# Nanobody substitutions against a HicA family toxin

The target was a HicA family toxin from a type II toxin-antitoxin system of Methanospirillum.

Target sequence: MPSRKFVALLTKGNARLIRQRGTSHAIFERISGGIKYHAPVVMAKDELSSHYMLIVLRQLGFTDDEIEDLLG

The binder was a single-domain antibody, or nanobody.

Starting sequence: QVQLQESGGGLVQAGGSLRLSCAVSGSDSRILYTGWYRQAPGKQREFVASISIFDGTDYRDSVKGRFTISRDNAKNTVYLQMNSLKPEDTAVYYCNADAANRGESSDLYDYWGQGTQVTVSS

The two are predicted to dock like this:
């Protein structure tokens, strides 16, 4: 899926963009269970792989059940 | 806390090559990005290249195909291989890292090295 659609899914999952420098260095933050999670996110790509999306989601503290619900 | 030490700068003729190194030390943070910026006299600091914790790379358009960023996790070192150097590449090159500290609520930190001079003569 394109980066824009993936970012919309991240937002639905309560992850927020908290830093970006130019076209690179985008960092998302997610707060879950009182823990802050951070991950780099590619913001301007026509197609993200499922492997990449899963790595980002896990880095942001999504559980397997939450990932299934979000992507499912 | 994170400390960055650049090395590998110098004087080189146009068409030559240099490899910059950024040794990353400090034990407390998750490094999300490591990258290189440069600043020439009278110009704003500009992005050159970055590598994320997921090994995604990005480059300034003017260096694509000539510069390569890489990381050696065993040595905690990020490299910038600079080939086909041009006088326009003359600048102070800065290593930069974006990190999230575990003990700090809500804070991201960016760390900068002191810079290494690259001079490309015609």
């Amino acid at each position: 899926m394109p980066s824009r659609k993936f970012v919309a899914l991240l937002t639905k999952g309560n992850a927020r963009l908290i830093r970006q420098r130019g076209t690179s260095h985008a960092i998302f933050e997610r707060i879950s269970g009182g823990i802050k999670y951070h991950a780099p996110v590619v913001m301007a790509k026509d197609e993200l792989s499922s492997h990449y999306m899963l790595i980002v989601l896990r880095q942001l503290g999504f559980t397997d059940d939450e990932i299934e619900d979000l992507l499912g | 806390q994170v400390q960055l030490q650049e090395s590998g700068g110098g004087l080189v003729q146009a068409g030559g090559s240099l490899r910059l190194s950024c040794a990353v030390s400090g034990s407390d943070s998750r490094i999300l990005y490591t990258g290189w910026y440069r600043q020439a006299p009278g110009k704003q600091r500009e992005f050159v290249a970055s590598i994320s914790i997921f090994d995604g790379t990005d480059y300034r358009d003017s260096v694509k195909g000539r510069f390569t960023i890489s990381r050696d996790n065993a040595k905690n070192t990020v490299y910038l291989q600079m080939n086909s150097l041009k006088p326009e590449d003359t600048a102070v090159y800065y290593c930069n890292a974006d990190a999230a500290n575990r003990g700090e609520s809500s804070d991201l930190y960016d760390y900068w090295g002191q810079g290494t001079q690259v001079t490309v003569s015609s």

The site combined target strands bearing R19, R21, H25, I27, H38 and P40, a loop from G22 to S24, and a helical patch of Y52, I55, V56 and Q59. Residues are numbered sequentially along each chain, without an antibody numbering scheme.

All structures and binding effects described here were computed, and none was measured. Each round modified the baseline, meaning the best design up to that point.

## 1. I53L + D98S

Binder I53, in CDR2, rested on target P40. Binder D98, in CDR3, formed a salt bridge with target R19, hydrogen-bonded to H25 and lay against I27.

The binder with I53L + D98S was predicted to be comparable to the baseline, which stayed in place. L53 still met P40, and S98 hydrogen-bonded to R19. A small polar side chain could apparently stand in for the acid in this setting.

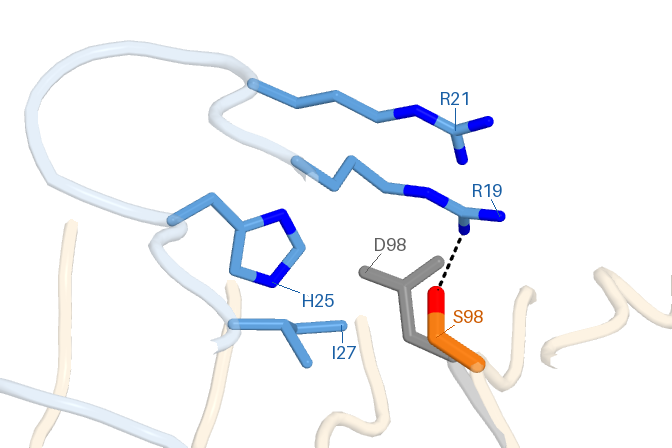
D98S near target R19, R21, H25 and I27, with the old side chain gray, the new one orange and target residues blue. The close-ups each come from a single predicted structure, whose polar contacts are dashed; the text counts only contacts that most of the models share.

## 2. Y33T + L108F

Binder Y33, in CDR1, covered target H25, A26, I27 and P40 and hydrogen-bonded to the A26 backbone. Binder L108, in CDR3, sat against target I18, R19, I27 and H38.

The Y33T + L108F variant seemed, in the prediction, to bind less strongly than the baseline. T33 reached only P40, while F108 kept the leucine's partners. Losing the broad ring at 33 was the more visible cost, though either substitution could have contributed.

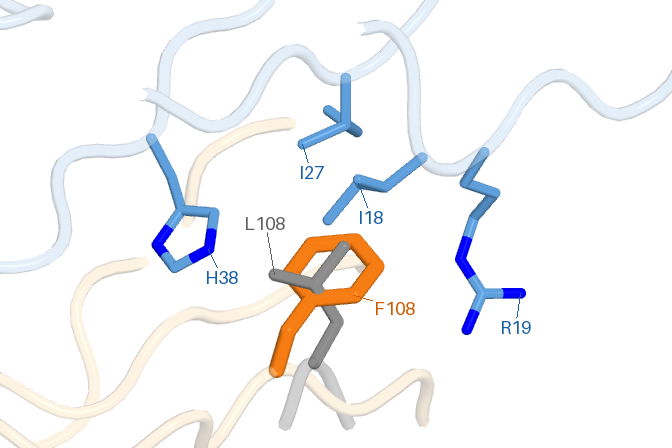
L108F beside target I18, R19, I27 and H38.

## 3. I53F + D98G

This round returned to binder I53, on target P40, and binder D98, which engaged target R19, H25 and I27.

With I53F + D98G, the predicted interaction was severely undermined. No reliable binding arrangement emerged, so contacts could not explain the result. Glycine removes all side-chain bonding and loosens a loop, and phenylalanine needs more room than isoleucine; either might have mattered.

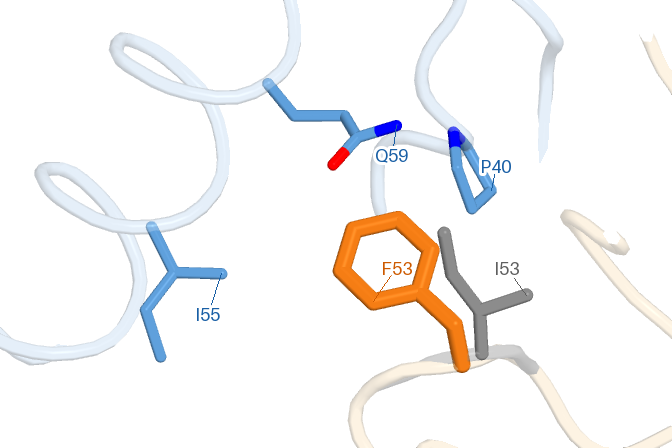
I53F with target P40, I55 and Q59.

## 4. F54K + N96L

Binder F54, in CDR2, nestled among target P40, I55, V56 and Q59. Binder N96, in CDR3, only grazed target R21 and H25.

The binder with F54K + N96L was predicted to be far weaker than the baseline. K54 touched only target Y52, L96 leaned on R21, and binder Y33 lost its hold on A26, I27 and P40. A charged, flexible lysine was probably a poor match for the largely nonpolar patch that the ring had filled.

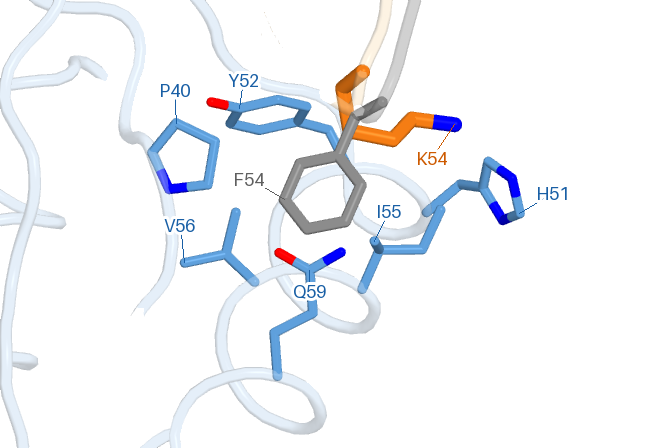
F54K among target P40, H51, Y52, I55, V56 and Q59.

## 5. Y33F + S52M

Binder Y33 spanned target H25 to I27 and P40, with its hydrogen bond to the A26 backbone. Binder S52, in CDR2, touched target P40.

The Y33F + S52M variant appeared to bind less strongly than the baseline in the model. F33 lay against R21 and H25, M52 spread over H25, P40 and V42, and binder F54 lost target V56. The methionine may have displaced its neighbors, an effect inseparable here from the loss of the tyrosine hydroxyl.

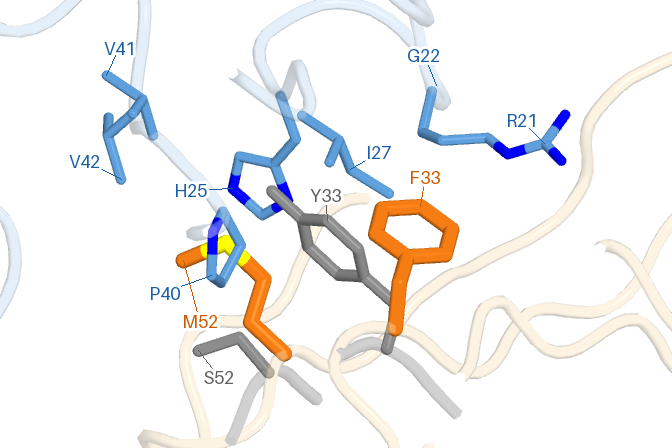
Y33F + S52M with target R21, G22, H25, I27, P40, V41 and V42.

## 6. F54L + L108A

Binder F54 linked target P40 to I55, V56 and Q59, while binder L108 covered target I18, R19, I27 and H38.

F54L + L108A undermined the computed interaction. L54 touched P40, Y52 and I55 but missed target V56 and Q59. A108 gave up the leucine's packing and made only a backbone hydrogen bond to R19. Shrinking both side chains probably left too little nonpolar surface buried.

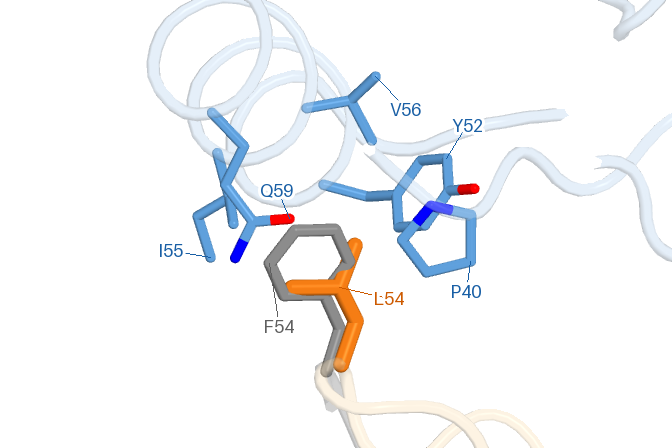
F54L against target P40, Y52, I55, V56 and Q59.

## 7. L32W + Y109E

Binder L32, in CDR1, fitted against target I27, H38 and P40. Binder Y109, in CDR3, merely brushed target R19.

The binder with L32W + Y109E was predicted to be much weaker than the baseline, and the complex could not be modelled with confidence. Tryptophan may have been too large for the leucine's central place, or removing Y109 may have unsettled CDR3.

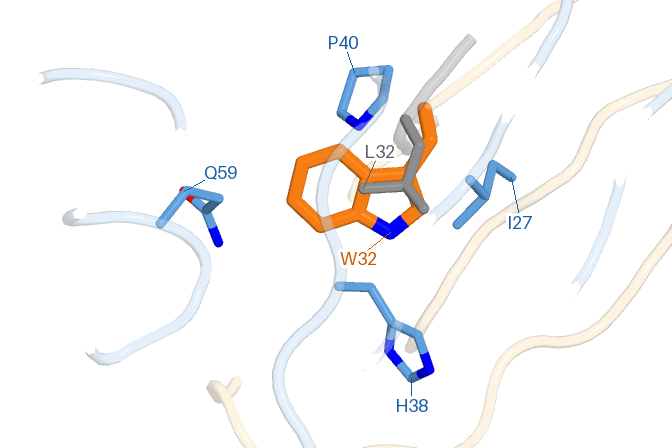
L32W near target I27, H38, P40 and Q59.

## 8. S50Q + D98R

Binder S50, in CDR2, had only marginal contact with target H25. Binder D98 paired with target R19 and also met H25 and I27.

The S50Q + D98R variant was predicted to bind far less strongly than the baseline, with no dependable placement on the target. Repulsion is a plausible cause, since R98 would bring positive charge toward target R19 and R21, although Q50 was not tested alone.

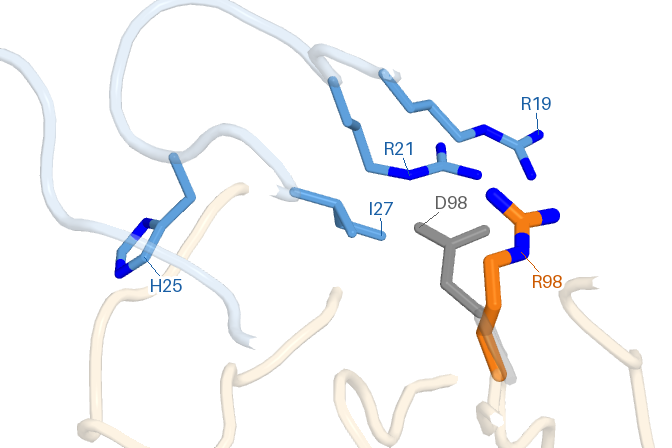
D98R with target R19, R21, H25 and I27.

## 9. Y33R + I53F

Binder Y33 lay across target H25, A26, I27 and P40, and binder I53 also touched P40.

Y33R + I53F sharply undermined the predicted interaction. R33 hydrogen-bonded to target T23 and the H25 backbone but came close to the like-charged R21. F53 reached P40 and Q59, while binder F54 lost Q59. Charge repulsion and competition between adjacent rings could both have contributed.

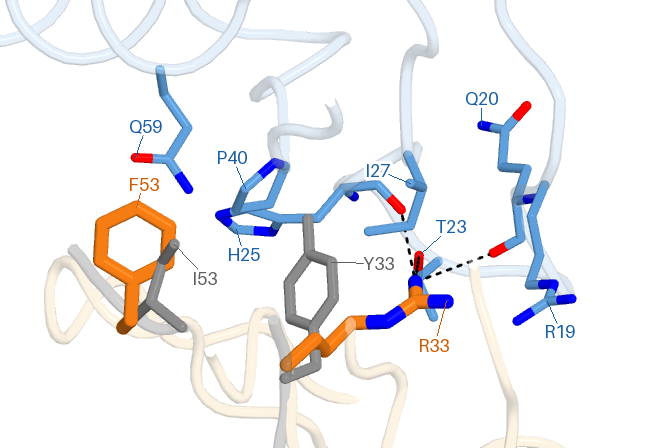
Y33R + I53F with target R19, Q20, T23, H25, I27, P40 and Q59.

## 10. Y33W + D110P

Binder Y33 packed over target H25, A26, I27 and P40 and bonded to the A26 backbone. Binder D110, in CDR3, formed a salt bridge with target R21.

The binder with Y33W + D110P was predicted to be stronger than the baseline and replaced it. W33 lay on R21, and P110 only skimmed R19 and R21. Binder D98 now packed against R21, and framework F47 against target T23.

The tyrosine's hydrogen bond and the D110 salt bridge were therefore dispensable in this combination. A broad indole can pair well with arginine, and proline may have stiffened CDR3, but neither could be credited alone.

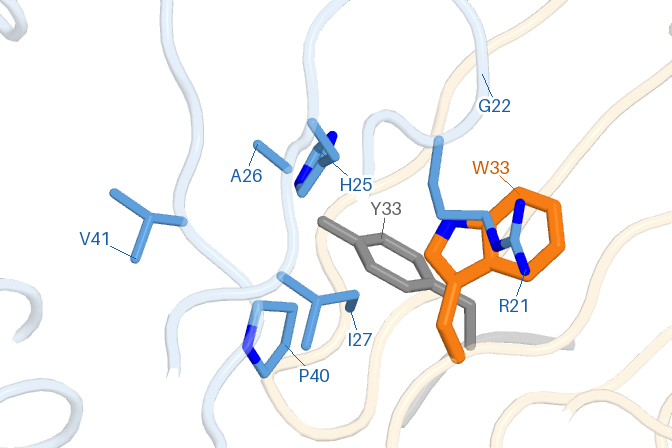
Y33W with target R21, G22, H25, A26, I27, P40 and V41.

## 11. A100V + L108T

In the new baseline, binder A100 in CDR3 scarcely reached target H38, and binder L108 rested on target I27 and H38.

The A100V + L108T variant was predicted to bind more strongly than the baseline, and both substitutions were carried forward. V100 made no consistent target contact. T108 kept H38 and added a backbone hydrogen bond to R19. Binder L32 regained target I27 and P40, and W33 reached G22.

Alanine at 108 had made a similar bond in a weaker design, so the bond alone was an unlikely explanation. Threonine may have balanced retained packing with room for L32.

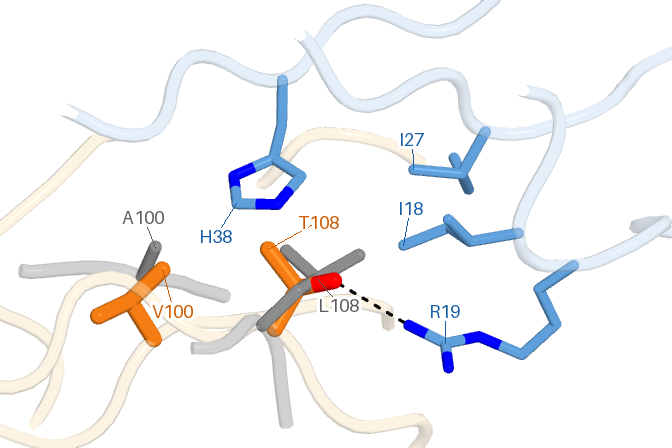
A100V + L108T near target I18, R19, I27 and H38.

## 12. S52D + G56V

Binder S52 touched target P40, and binder G56, also in CDR2, made only faint contact with target H25.

S52D + G56V reinforced the modelled interaction, and this variant became the baseline. D52 hydrogen-bonded to H25 while packing on H25 and P40. Binder V56 met target Y52, and framework Y37 gained a hydrogen bond to the target G22 backbone. A short carboxylate probably suited the histidine, and valine offered nonpolar surface that glycine lacked.

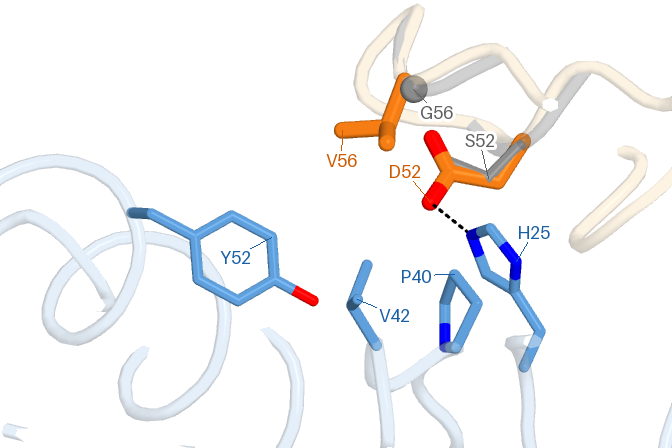
S52D + G56V with target H25, P40, V42 and Y52.

## 13. F54H + S106P

Binder F54 still occupied the patch of target P40, I55, V56 and Q59. Binder S106, in CDR3, lightly touched target H38.

The binder with F54H + S106P was predicted to be weaker than the baseline. H54 packed on P40, Y52 and I55 and hydrogen-bonded to Q59, but lost target V56. P106 remained peripheral. The new bond apparently did not repay the loss of a larger, nonpolar ring, although proline could also have strained CDR3.

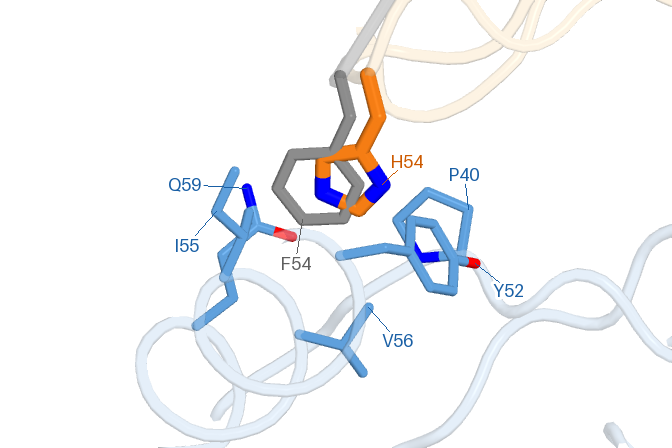
F54H among target P40, Y52, I55, V56 and Q59.

## 14. N96W + S105L

Binder N96 by now hydrogen-bonded to target R21, while binder S105, in CDR3, hardly met target K36.

The N96W + S105L variant seemed to bind far less strongly than the baseline in the prediction. The binder shifted on the target, with W96 against R21 and L105 on I18, R19, I27 and H38. Binder W33, Y37 and F47 all lost target G22. The added bulk probably gained local packing at the expense of the overall fit.

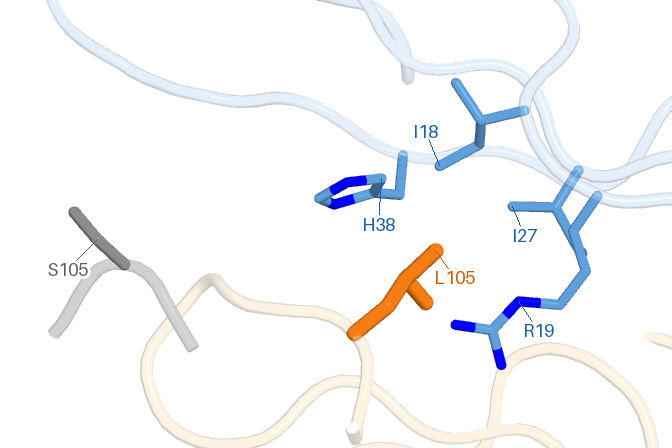
S105L with target I18, R19, I27 and H38, with the old binder superimposed on the new pose.

## 15. N96S + D98N

Binder N96 hydrogen-bonded to target R21. Binder D98 formed salt bridges with both R19 and R21 and packed on R21 and I27.

N96S + D98N greatly undermined the predicted interaction. Both new residues hydrogen-bonded to R21, but the salt bridges from 98 disappeared, as did one between binder D107 and target K36. Serine at 98 had been tolerated in round 1, when D110 was present. The charge may have mattered more once D98 served both arginines, though N96S could share the blame.

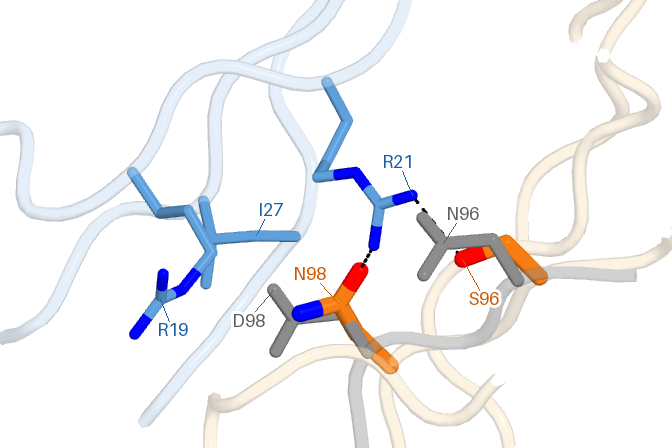
N96S + D98N beside target R19, R21 and I27.

## 16. S105M + P110T

Binder S105 sat at the fringe of target K36, and binder P110 rested on target R19.

The binder with S105M + P110T was predicted to be comparable to the baseline, which was retained. M105 packed along target G34, I35 and K36, and T110 hydrogen-bonded to R19, while binder L32 lost H38. Gains at the edge may simply have offset a loss nearer the center.

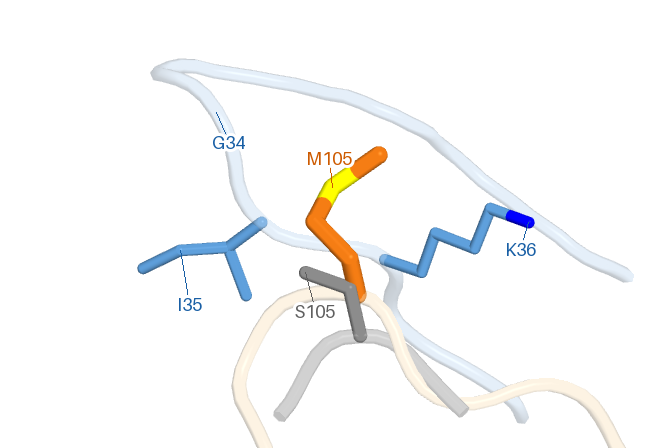
S105M along target G34, I35 and K36.

## The resulting design and its lessons

The best design came from round 12 and carried Y33W + S52D + G56V + A100V + L108T + D110P. It was predicted to bind far better than the starting nanobody, with a confidently modelled interface.

Final sequence: QVQLQESGGGLVQAGGSLRLSCAVSGSDSRILWTGWYRQAPGKQREFVASIDIFDVTDYRDSVKGRFTISRDNAKNTVYLQMNSLKPEDTAVYYCNADAVNRGESSDTYPYWGQGTQVTVSS

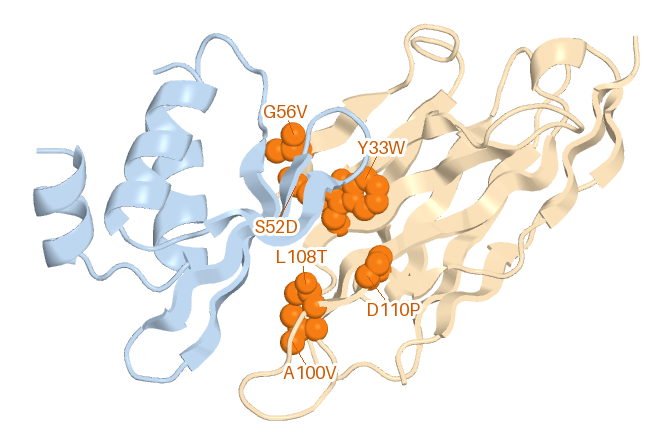
The whole final complex, with the target pale blue, the binder pale orange and side chains that differ from the start as orange spheres.

Because substitutions came in pairs, preferences at single positions remained inferences. The predictions favored nonpolar packing around target P40: binder L32 against target I27 and H38, an aliphatic residue at binder 53, and F54 reaching target I55, V56 and Q59. A valine at binder 56 extended this packing to target Y52.

Facing target R19 and R21, they favored an acid at binder 98, supported by N96 and the large, neutral ring of W33. Binder D52 suited target H25, and a compact T108 fitted by H38 and R19. Binder Y37, F47 and D58 held the target's G22 to S24 loop.

The predictions disfavored designs that placed positive charge at binder 33 or 98, put bulky aromatics at 32, 53 or 96, or replaced F54 with lysine, leucine or histidine. Added contacts tended to be favored only when the central packing and the pairing with the target's arginines survived.